Nanobody substitutions against a PTS EIIA type-2 domain

A loop methionine, with a glutamate on one side and a glycine on the other, marked the binding site on the target, a PTS EIIA type-2 domain-containing protein from Geodermatophilaceae. The interfaces were generated by a model and the effects on binding predicted from them, with nothing measured.

Target sequence: MIGTLTDDLVLVHPAVSDRAALLRLMAEHAHRAGRVHDTFADAVVEREGRFPTGLPTAVPSAIPHTDAGHVVSAGAVVALLAEPVTFVEMGSSDREVAARLVVMLLVQDPDQQVTALGEVIAALQDPALADRLATVEHPGDLVRALRPEGAVGPA

Starting nanobody (VHH) sequence: EVQLVESGGGLVQPGGSLRLSCAASGRTFSILIMAWFRQAPGQEREFVAGIYVVTGRTLYADSVRGRFTNSRDNSKNTLYLQMNSLRAEDTAVYYCAAQVIFPDFDPDDEVSYQYWGQGTLVTVSS

Structure prediction before any mutation:
């Protein structure tokens, strides 16, 4: 999943300051790329409010997603934030996560995407991720930093 | 895929305690939530307790809150259920379940869980 990201689905330091604006911007990129229906943006914002996806990993992160009915083709949109955006911790009603890395998941068939989803979770829990992200300046750098084999720095 | 194996069931007197274990193996890196469900004779399966793997946050059914404690050993991919102050009504087969797909449903709904263990019997009887 992450290894097939294209530059138009990767945002480095987008100019956003709040969660809803960020989610809509990321959803707009997915929609422009033909990956989601025009109903996805409202759905993902609403779902994040009900079922928060913040993760208090070493690089604080979030994994926003919504029902498969809003997805045209499976994939992800990834944003690395210059300034953190507040999410709520998964499983909590009030614990905040100052997210630096947001991976919007485009889940079309969750049963067939289990391996790819697990790879995203594993990448977010990798203690070396922060070092790999520190040198990211361009979308290609971010794609390389997120790959499971990406323990080696950017080439 | 994911395999789940429960252990620790047995016979215990009312007011007693048991600790159940659930060992997860296979593609365990993809697990988001682990939970315990139980099914008493003649009843539908019901949620007991759940834990979000990455955050460690726990959920409890009202009937067990304050008596049961759900916990997880991250290094061993093992879920525990400490059951205290056991009552006859806690008699059931206890099932471990794992959610590996992001839920479209609440975490206390069994349709959210893709993998299930075989179950371990807990009998609370004098």
């Amino acid at each position: 999943m992450i290894g097939t990201l294209t530059d138009d689905l990767v945002l480095v330091h987008p100019a956003v300051s709040d969660r809803a604006a960020l989610l809509r911007l990321m959803a707009e990129h997915a929609h422009r790329a033909g990956r989601v229906h025009d109903t996805f943006a409202d759905a993902v914002v609403e779902r994040e409010g009900r079922f928060p996806t913040g993760l208090p990993t070493a690089v604080p992160s979030a994994i926003p997603h919504t029902d498969a009915g809003h997805v045209v083709s499976a994939g992800a949109v990834v944003a690395l934030l210059a300034e953190p955006v507040t999410f709520v911790e998964m499983g909590s009603s009030d614990r905040e996560v100052a997210a630096r890395l947001v991976v919007m998941l485009l889940v079309q068939d969750p049963d067939q995407q289990v391996t790819a989803l697990g790879e995203v979770i594993a990448a977010l829990q990798d203690p070396a991720l922060a070092d790999r992200l520190a040198t990211v300046e361009h979308p290609g750098d971010l794609v390389r930093a997120l790959r499971p084999e990406g323990a080696v720095g950017p080439a | 895929e994911v395999q789940l194996v429960e252990s620790g069931g047995g016979l215990v007197q009312p007011g007693g305690s048991l600790r159940l274990s659930c060992a997860a193996s296979g593609r365990t890196f993809s697990i988001l939530i682990m939970a315990w469900f139980r099914q008493a004779p003649g009843q539908e399966r019901e949620f007991v307790a759940g834990i979000y793997v990455v955050t460690g946050r726990t959920l409890y059914a009202d009937s067990v809150r304050g008596r049961f404690t759900n916990s997880r050993d991250n290094s061993k991919n093992t879920l525990y259920l400490q059951m205290n102050s056991l009552r006859a009504e806690d008699t059931a087969v206890y099932y471990c379940a794992a959610q590996v797909i992001f839920p479209d449903f609440d975490p206390d709904d069994e349709v959210s869980y893709q993998y299930w263990g075989q179950g371990t019997l807990v009998t609370v009887s004098s």

Numbering ran sequentially along each chain, not by an antibody scheme. Initially, the binder's CDR1 lay along the target helix bearing Gly118 and Ile121, CDR2 covered the Met90 loop, and CDR3 reached Val114. Each candidate was made from the parent sequence, meaning the best design up to that point.

The first candidate, S30D/T55I/D106Y, altered every CDR. Ser30 had grazed target Val114 and Gly118, and Asp106 Phe51, while Thr55 had rested against Pro56, Glu89 and Met90 and hydrogen-bonded to the Met90 backbone. Carrying these substitutions, the binder formed a weaker predicted interaction than the parent sequence, which stayed. It could not be placed reliably. Losing the threonine hydroxyl may have contributed.

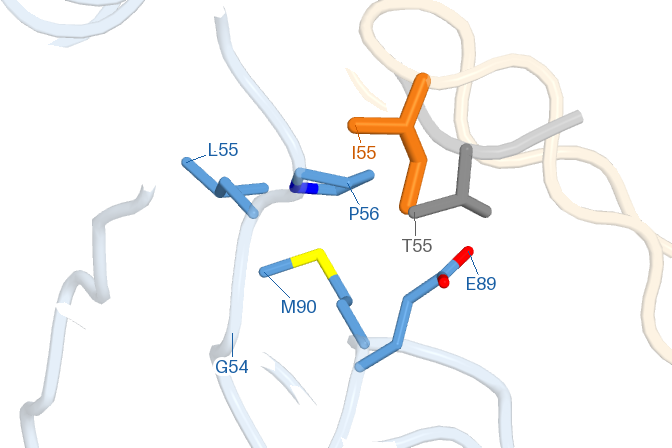
T55I beside target Pro56, Glu89 and Met90, with the old side chain gray, the new one orange and target residues blue. Each close-up shows one of several predicted models, with close polar atoms joined by dashes; some don't hold up in repeat predictions, and the text doesn't count them.

F102Y added a hydroxyl to a CDR3 ring that had brushed target His65. The binder bearing it was predicted to perform about like the parent sequence, and was not kept. Tyr102 met target Pro110 and made a backbone hydrogen bond to Arg47, and binder Val54 reached Gln125, without evident benefit.

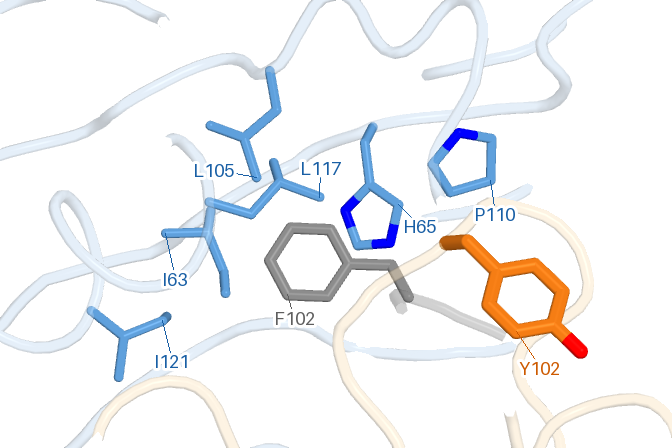
F102Y near target His65, Pro110 and Leu117.

R27P/I101T/D104A spanned CDR1 and CDR3. Arg27 had hydrogen-bonded to target Thr115, Ile101 had skimmed Pro110, and Asp104 had sat near the like-charged Asp67. Our model estimated that binding hardly changed, so the parent sequence stayed. Pro27 only grazed target Val114, Thr101 leaned on Pro110, and the Ala104 backbone bonded to Arg47. Relief of charge repulsion may have offset the lost Thr115 bond.

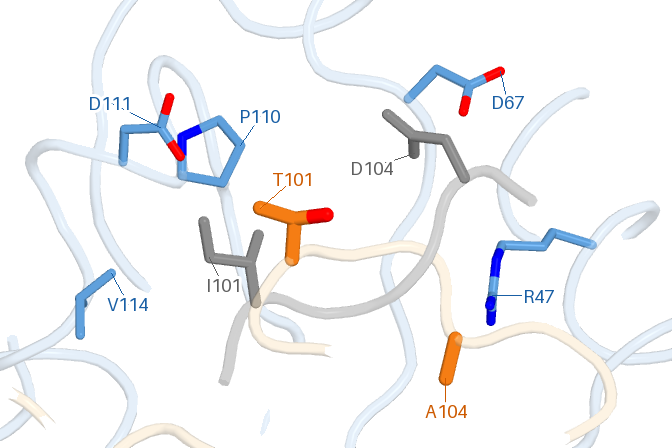
I101T/D104A with target Arg47, Asp67 and Pro110.

F29D replaced a CDR1 ring that had lain on target Gly118. Following this substitution, the binder was expected to bind more tightly, and it became the parent sequence. Asp29 contacted target Ala122, while binder Phe102 gained contact with Arg47 and Met90 and a backbone hydrogen bond to His65. Removing the ring perhaps let the nanobody settle differently against the site.

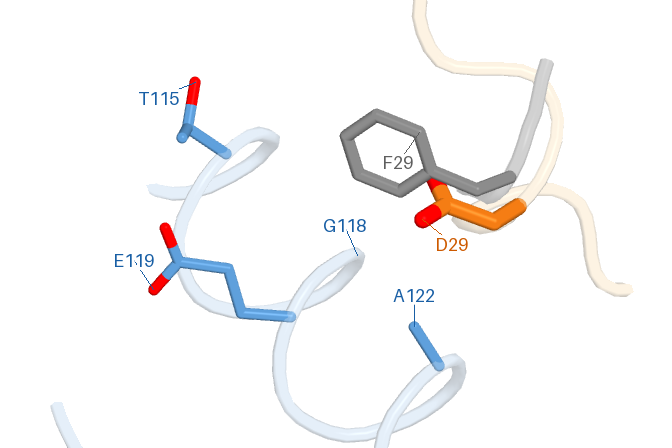
F29D beside target Gly118, Glu119 and Ala122.

R57N/I101L came next. In CDR2, Arg57 had touched target Gly91 and Ser92 and formed a salt bridge with Glu89, but lay near Arg95; in CDR3, Ile101 had touched Pro110 and Leu117. In this mutant, predicted binding was enhanced, and both substitutions were carried forward. Asn57 hydrogen-bonded to target Glu89, Arg95 and the Met90 backbone, and Leu101 additionally reached His65 and Val107. A neutral amide can pair with both an acid and a base, which probably suited this loop, though either substitution could have supplied the gain.

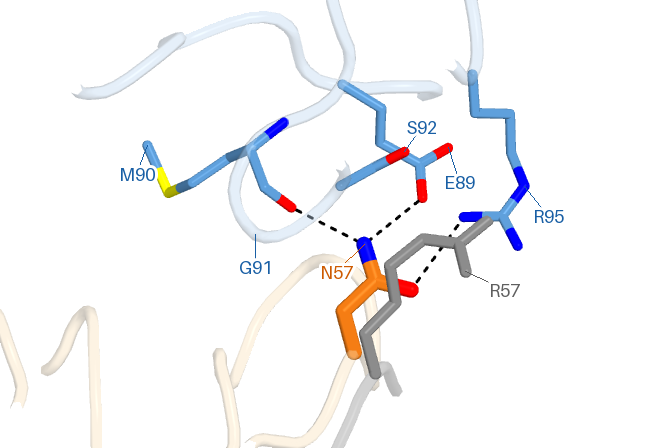
R57N with target Glu89, Met90 and Arg95.

Y52F/N57H changed CDR2, where Tyr52 had covered target Met90 and Gly91 and Asn57 had bonded to Glu89, Met90 and Arg95. Carrying the pair, the binder formed a far weaker modelled interaction than the parent sequence and was dropped. No dependable arrangement emerged. Histidine may have been unable to reproduce the amide's bonds, or the tyrosine hydroxyl may have mattered.

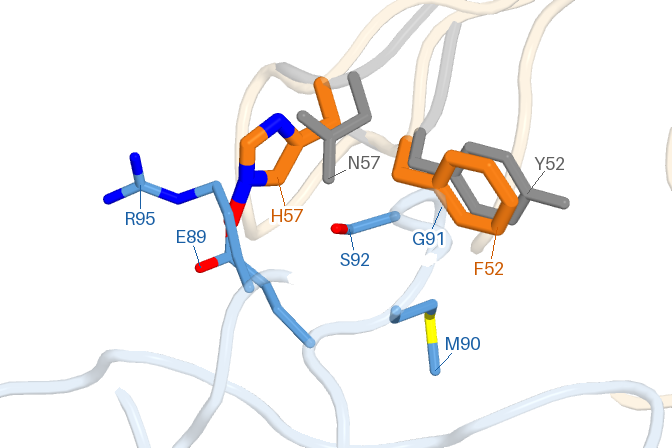
Y52F/N57H near target Glu89, Met90, Gly91 and Arg95.

F102Y/F105G/Y115I exchanged aromatic residues in CDR3. Phe102 had contacted target Arg47, His65 and Met90, with backbone bonds to Arg47 and His65; Phe105 had only brushed Phe51, and Tyr115 Asp111 and Val114. The binder bearing these substitutions outperformed the parent sequence in the prediction and replaced it. Tyr102 rested on target Pro110, Gly105 grazed Arg47, Ile115 made no lasting contact, and binder Leu101 lost Val107 and Pro110. These contacts did not explain the gain, although glycine may have eased the loop's conformation.

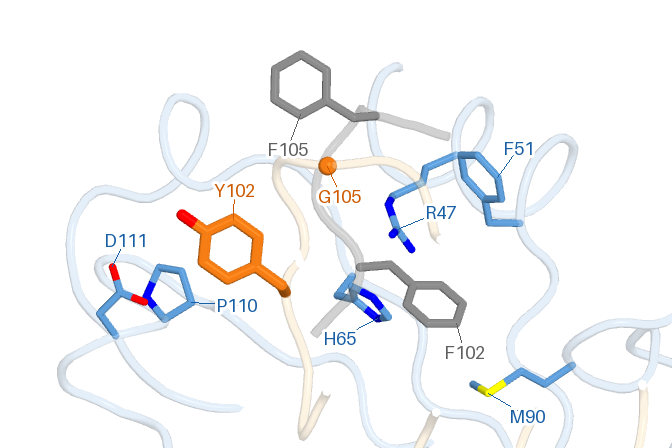
F102Y/F105G among target Arg47, Phe51, His65 and Pro110.

P103L replaced a CDR3 proline that had nestled against target Thr66, Val107 and Pro110, its backbone bonded to Arg47. Our model estimated that this diminished binding, so proline stayed. Leu103 kept the Arg47 bond but traded the other contacts for His65, which binder Leu101 lost. The compact, rigid proline probably fitted this spot better.

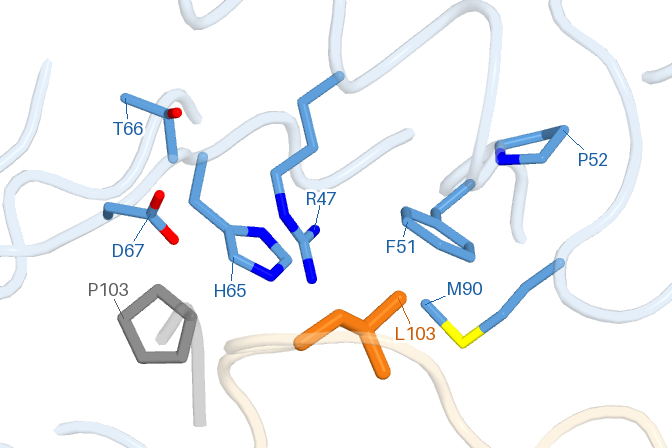
P103L with target Arg47, His65 and Thr66.

D29P/Y52H involved CDR1 and CDR2. Asp29 had touched target Ala122, with a backbone bond to Gln125, and Tyr52 had lain over Met90 and Gly91. Following these substitutions, the binder was predicted to bind far less tightly and was set aside. His52 kept the same partners, but Pro29 merely skimmed target Val114 and Gly118, and binder Leu32 lost Ile121. Proline may have distorted CDR1, though a cost from histidine could not be excluded.

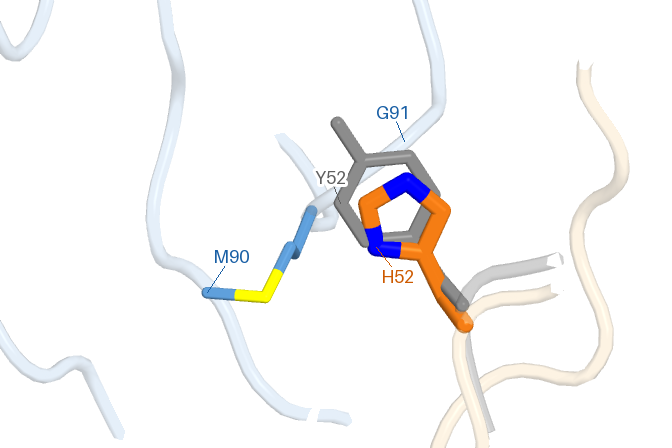
Y52H beside target Met90 and Gly91.

L32N put an amide where a CDR1 leucine had sat among target Ile63, Met90 and Ile121. In this mutant, computed binding was greatly diminished, and leucine was retained. Asn32 kept only a faint touch on Met90. Because the two side chains are similar in size, the likely cause was a polar group facing a hydrophobic patch.

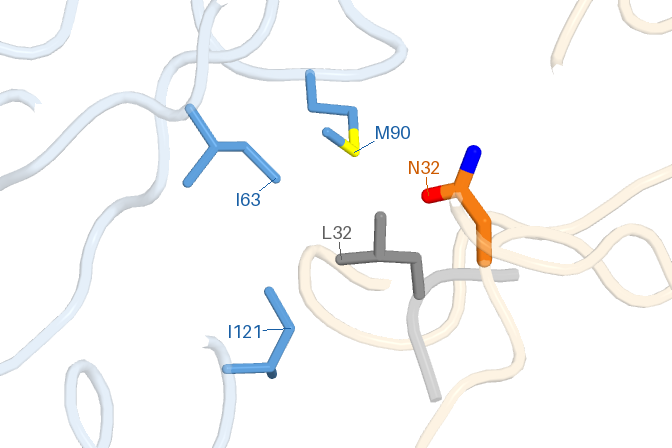
L32N with target Ile63, Met90 and Ile121.

D29S shortened the CDR1 residue that had met target Ala122 and Gln125. Carrying serine, the binder formed a weaker predicted interaction than the parent sequence, which stayed. The backbone bond to Gln125 survived, but the Ala122 contact disappeared, as did that between binder Asp104 and target Asp67. Serine was probably too short to reach Ala122.

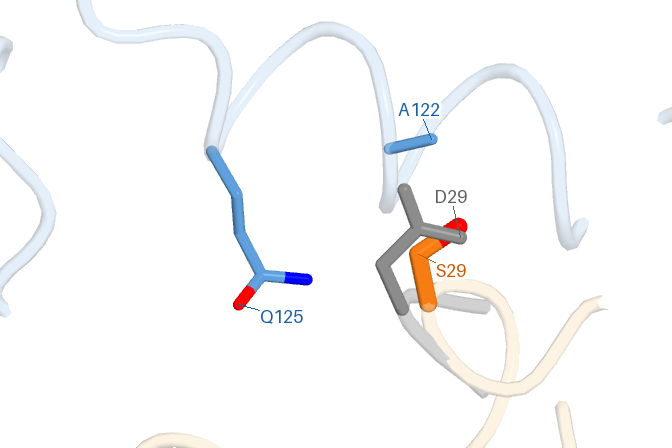
D29S beside target Ala122 and Gln125.

T55S/N57F altered the CDR2 residues that had both hydrogen-bonded to the target's Met90 backbone, with Thr55 also touching Pro56 and Asn57 bonding to Glu89 and Arg95. The binder bearing them was predicted to underperform the parent sequence by a wide margin and was discarded. Its position on the target was uncertain. Phenylalanine cannot make the amide's bonds and serine lacks threonine's methyl group, so either could have hurt.

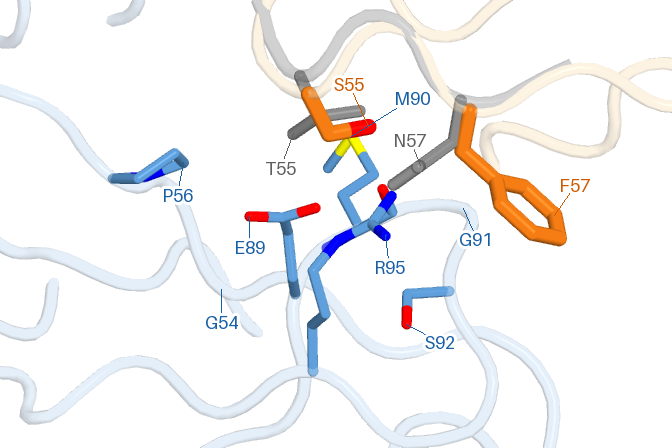
T55S/N57F laid onto the earlier design's pose, near target Pro56, Glu89, Met90 and Arg95.

N57T/L101Y changed that same asparagine along with CDR3 Leu101, which had contacted target His65 and Leu117. Our model estimated that the pair sharply diminished binding, and neither was kept. Tyr101 additionally reached target Val107 and Pro110, but Thr57 bonded only to Arg95, and binder Thr55 lost its hold on Met90. The loosened CDR2 plausibly outweighed the added contacts, although the bulky tyrosine may also have shifted CDR3.

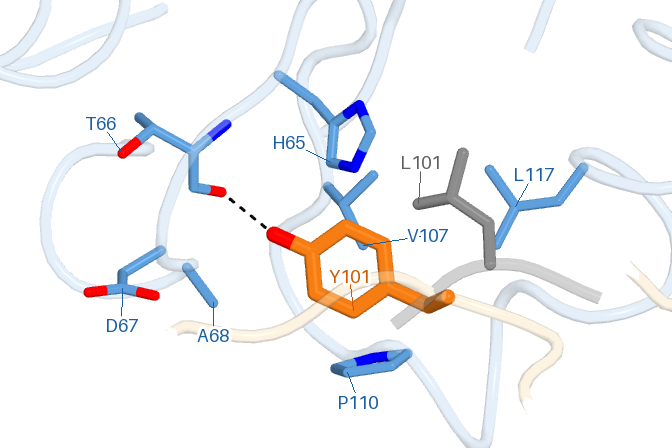
L101Y among target His65, Val107, Pro110 and Leu117.

D106I replaced a CDR3 aspartate that had formed a salt bridge with target Arg50 and leaned on Phe51. Following this substitution, the binder was expected to bind much less tightly, so aspartate stayed. Ile106 found no stable partner, and binder Pro107 lost Phe51 while Asp104 gained it. The charge pair had probably helped position this stretch of the loop.

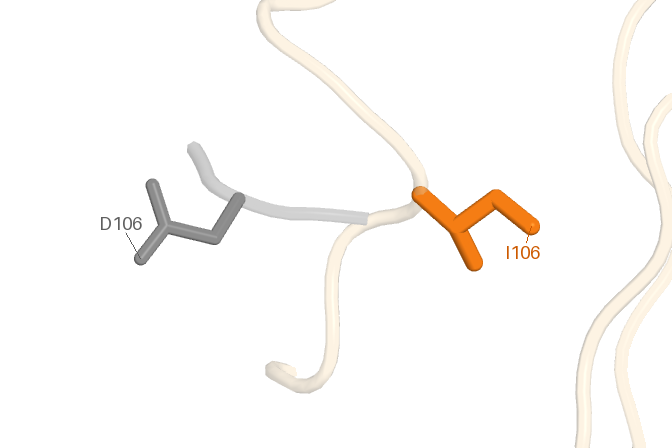
D106I, with the old binder laid onto the new pose and no target residue close enough to draw.

D29K reversed the charge of the CDR1 residue lying against target Ala122 and bonded through its backbone to Gln125. In this mutant, predicted binding was enhanced, and it became the parent sequence. Lys29 made the same contacts, so these did not explain the gain. A positive charge may have better suited a target helix carrying Glu119.

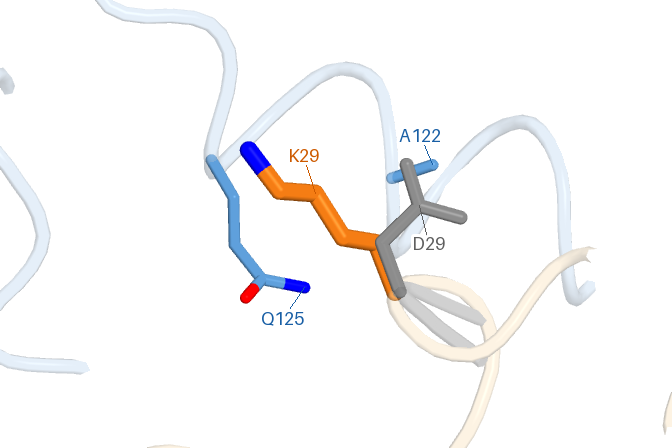
D29K beside target Ala122 and Gln125.

K29V/V54P/T55I changed that lysine and neighbouring residues in CDR2, where Val54 had touched target Leu55 and Gln125, and Thr55 had engaged Pro56, Glu89 and Met90. Carrying all three substitutions, the binder formed a far weaker computed interaction than the parent sequence and was rejected. No trustworthy placement was found. Isoleucine lacks a hydroxyl and proline constrains the backbone, but the individual effects could not be separated.

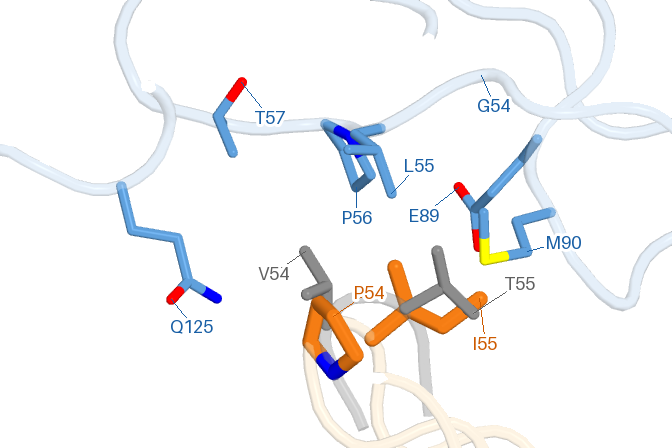
V54P/T55I near target Leu55, Pro56, Met90 and Gln125.

V111S altered a CDR3 valine that had made no persistent contact with the target. The binder bearing it fell far below the parent sequence in the prediction, and valine stayed. Ser111 likewise had no regular partner, so the contacts offered no explanation. The valine may have supported the loop's own shape.

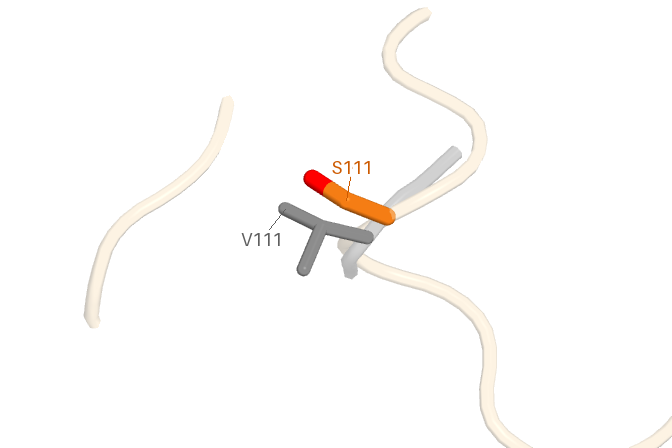
V111S, with no target residue close enough to draw.

The best design overall carried F29K/R57N/I101L/F102Y/F105G/Y115I. It was predicted to bind far better than the starting nanobody, and its interface was modelled with confidence.

Final sequence: EVQLVESGGGLVQPGGSLRLSCAASGRTKSILIMAWFRQAPGQEREFVAGIYVVTGNTLYADSVRGRFTNSRDNSKNTLYLQMNSLRAEDTAVYYCAAQVLYPDGDPDDEVSYQIWGQGTLVTVSS

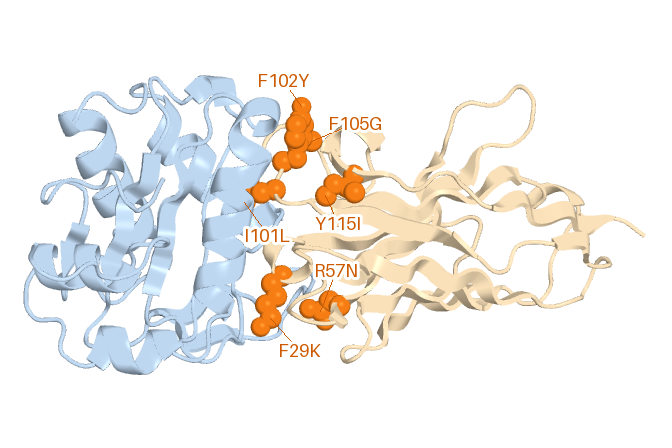
The whole final complex, with the target pale blue, the binder pale orange and side chains that differ from the start as orange spheres.

Against the target's Met90 loop, the predictions favored a binder with Tyr52 lying over Met90 and Gly91, Thr55 bonding to the backbone, and a neutral amide at position 57 linking Glu89 and Arg95. In CDR1 they favored hydrophobic Leu32 against target Ile63, Met90 and Ile121, and a side chain at position 29 that reached Ala122, with lysine the best of those tried. In CDR3 they favored Pro103 against target Thr66, Val107 and Pro110, and an acidic Asp106 by Phe51, although its salt bridge to Arg50 was absent from the final model. Binder Leu101 and Tyr102 supplied nonpolar contact with target Leu117 and Pro110, but like Asn57, Gly105 and Ile115 they were adopted only in combinations.

The predictions argued against a polar residue at binder position 32, serine at 29 or 111, leucine at 103 and isoleucine at 106. Every candidate that replaced Tyr52, Thr55 or Asn57 also lost predicted binding, always alongside other substitutions, so the predictions favored keeping that CDR2 set together.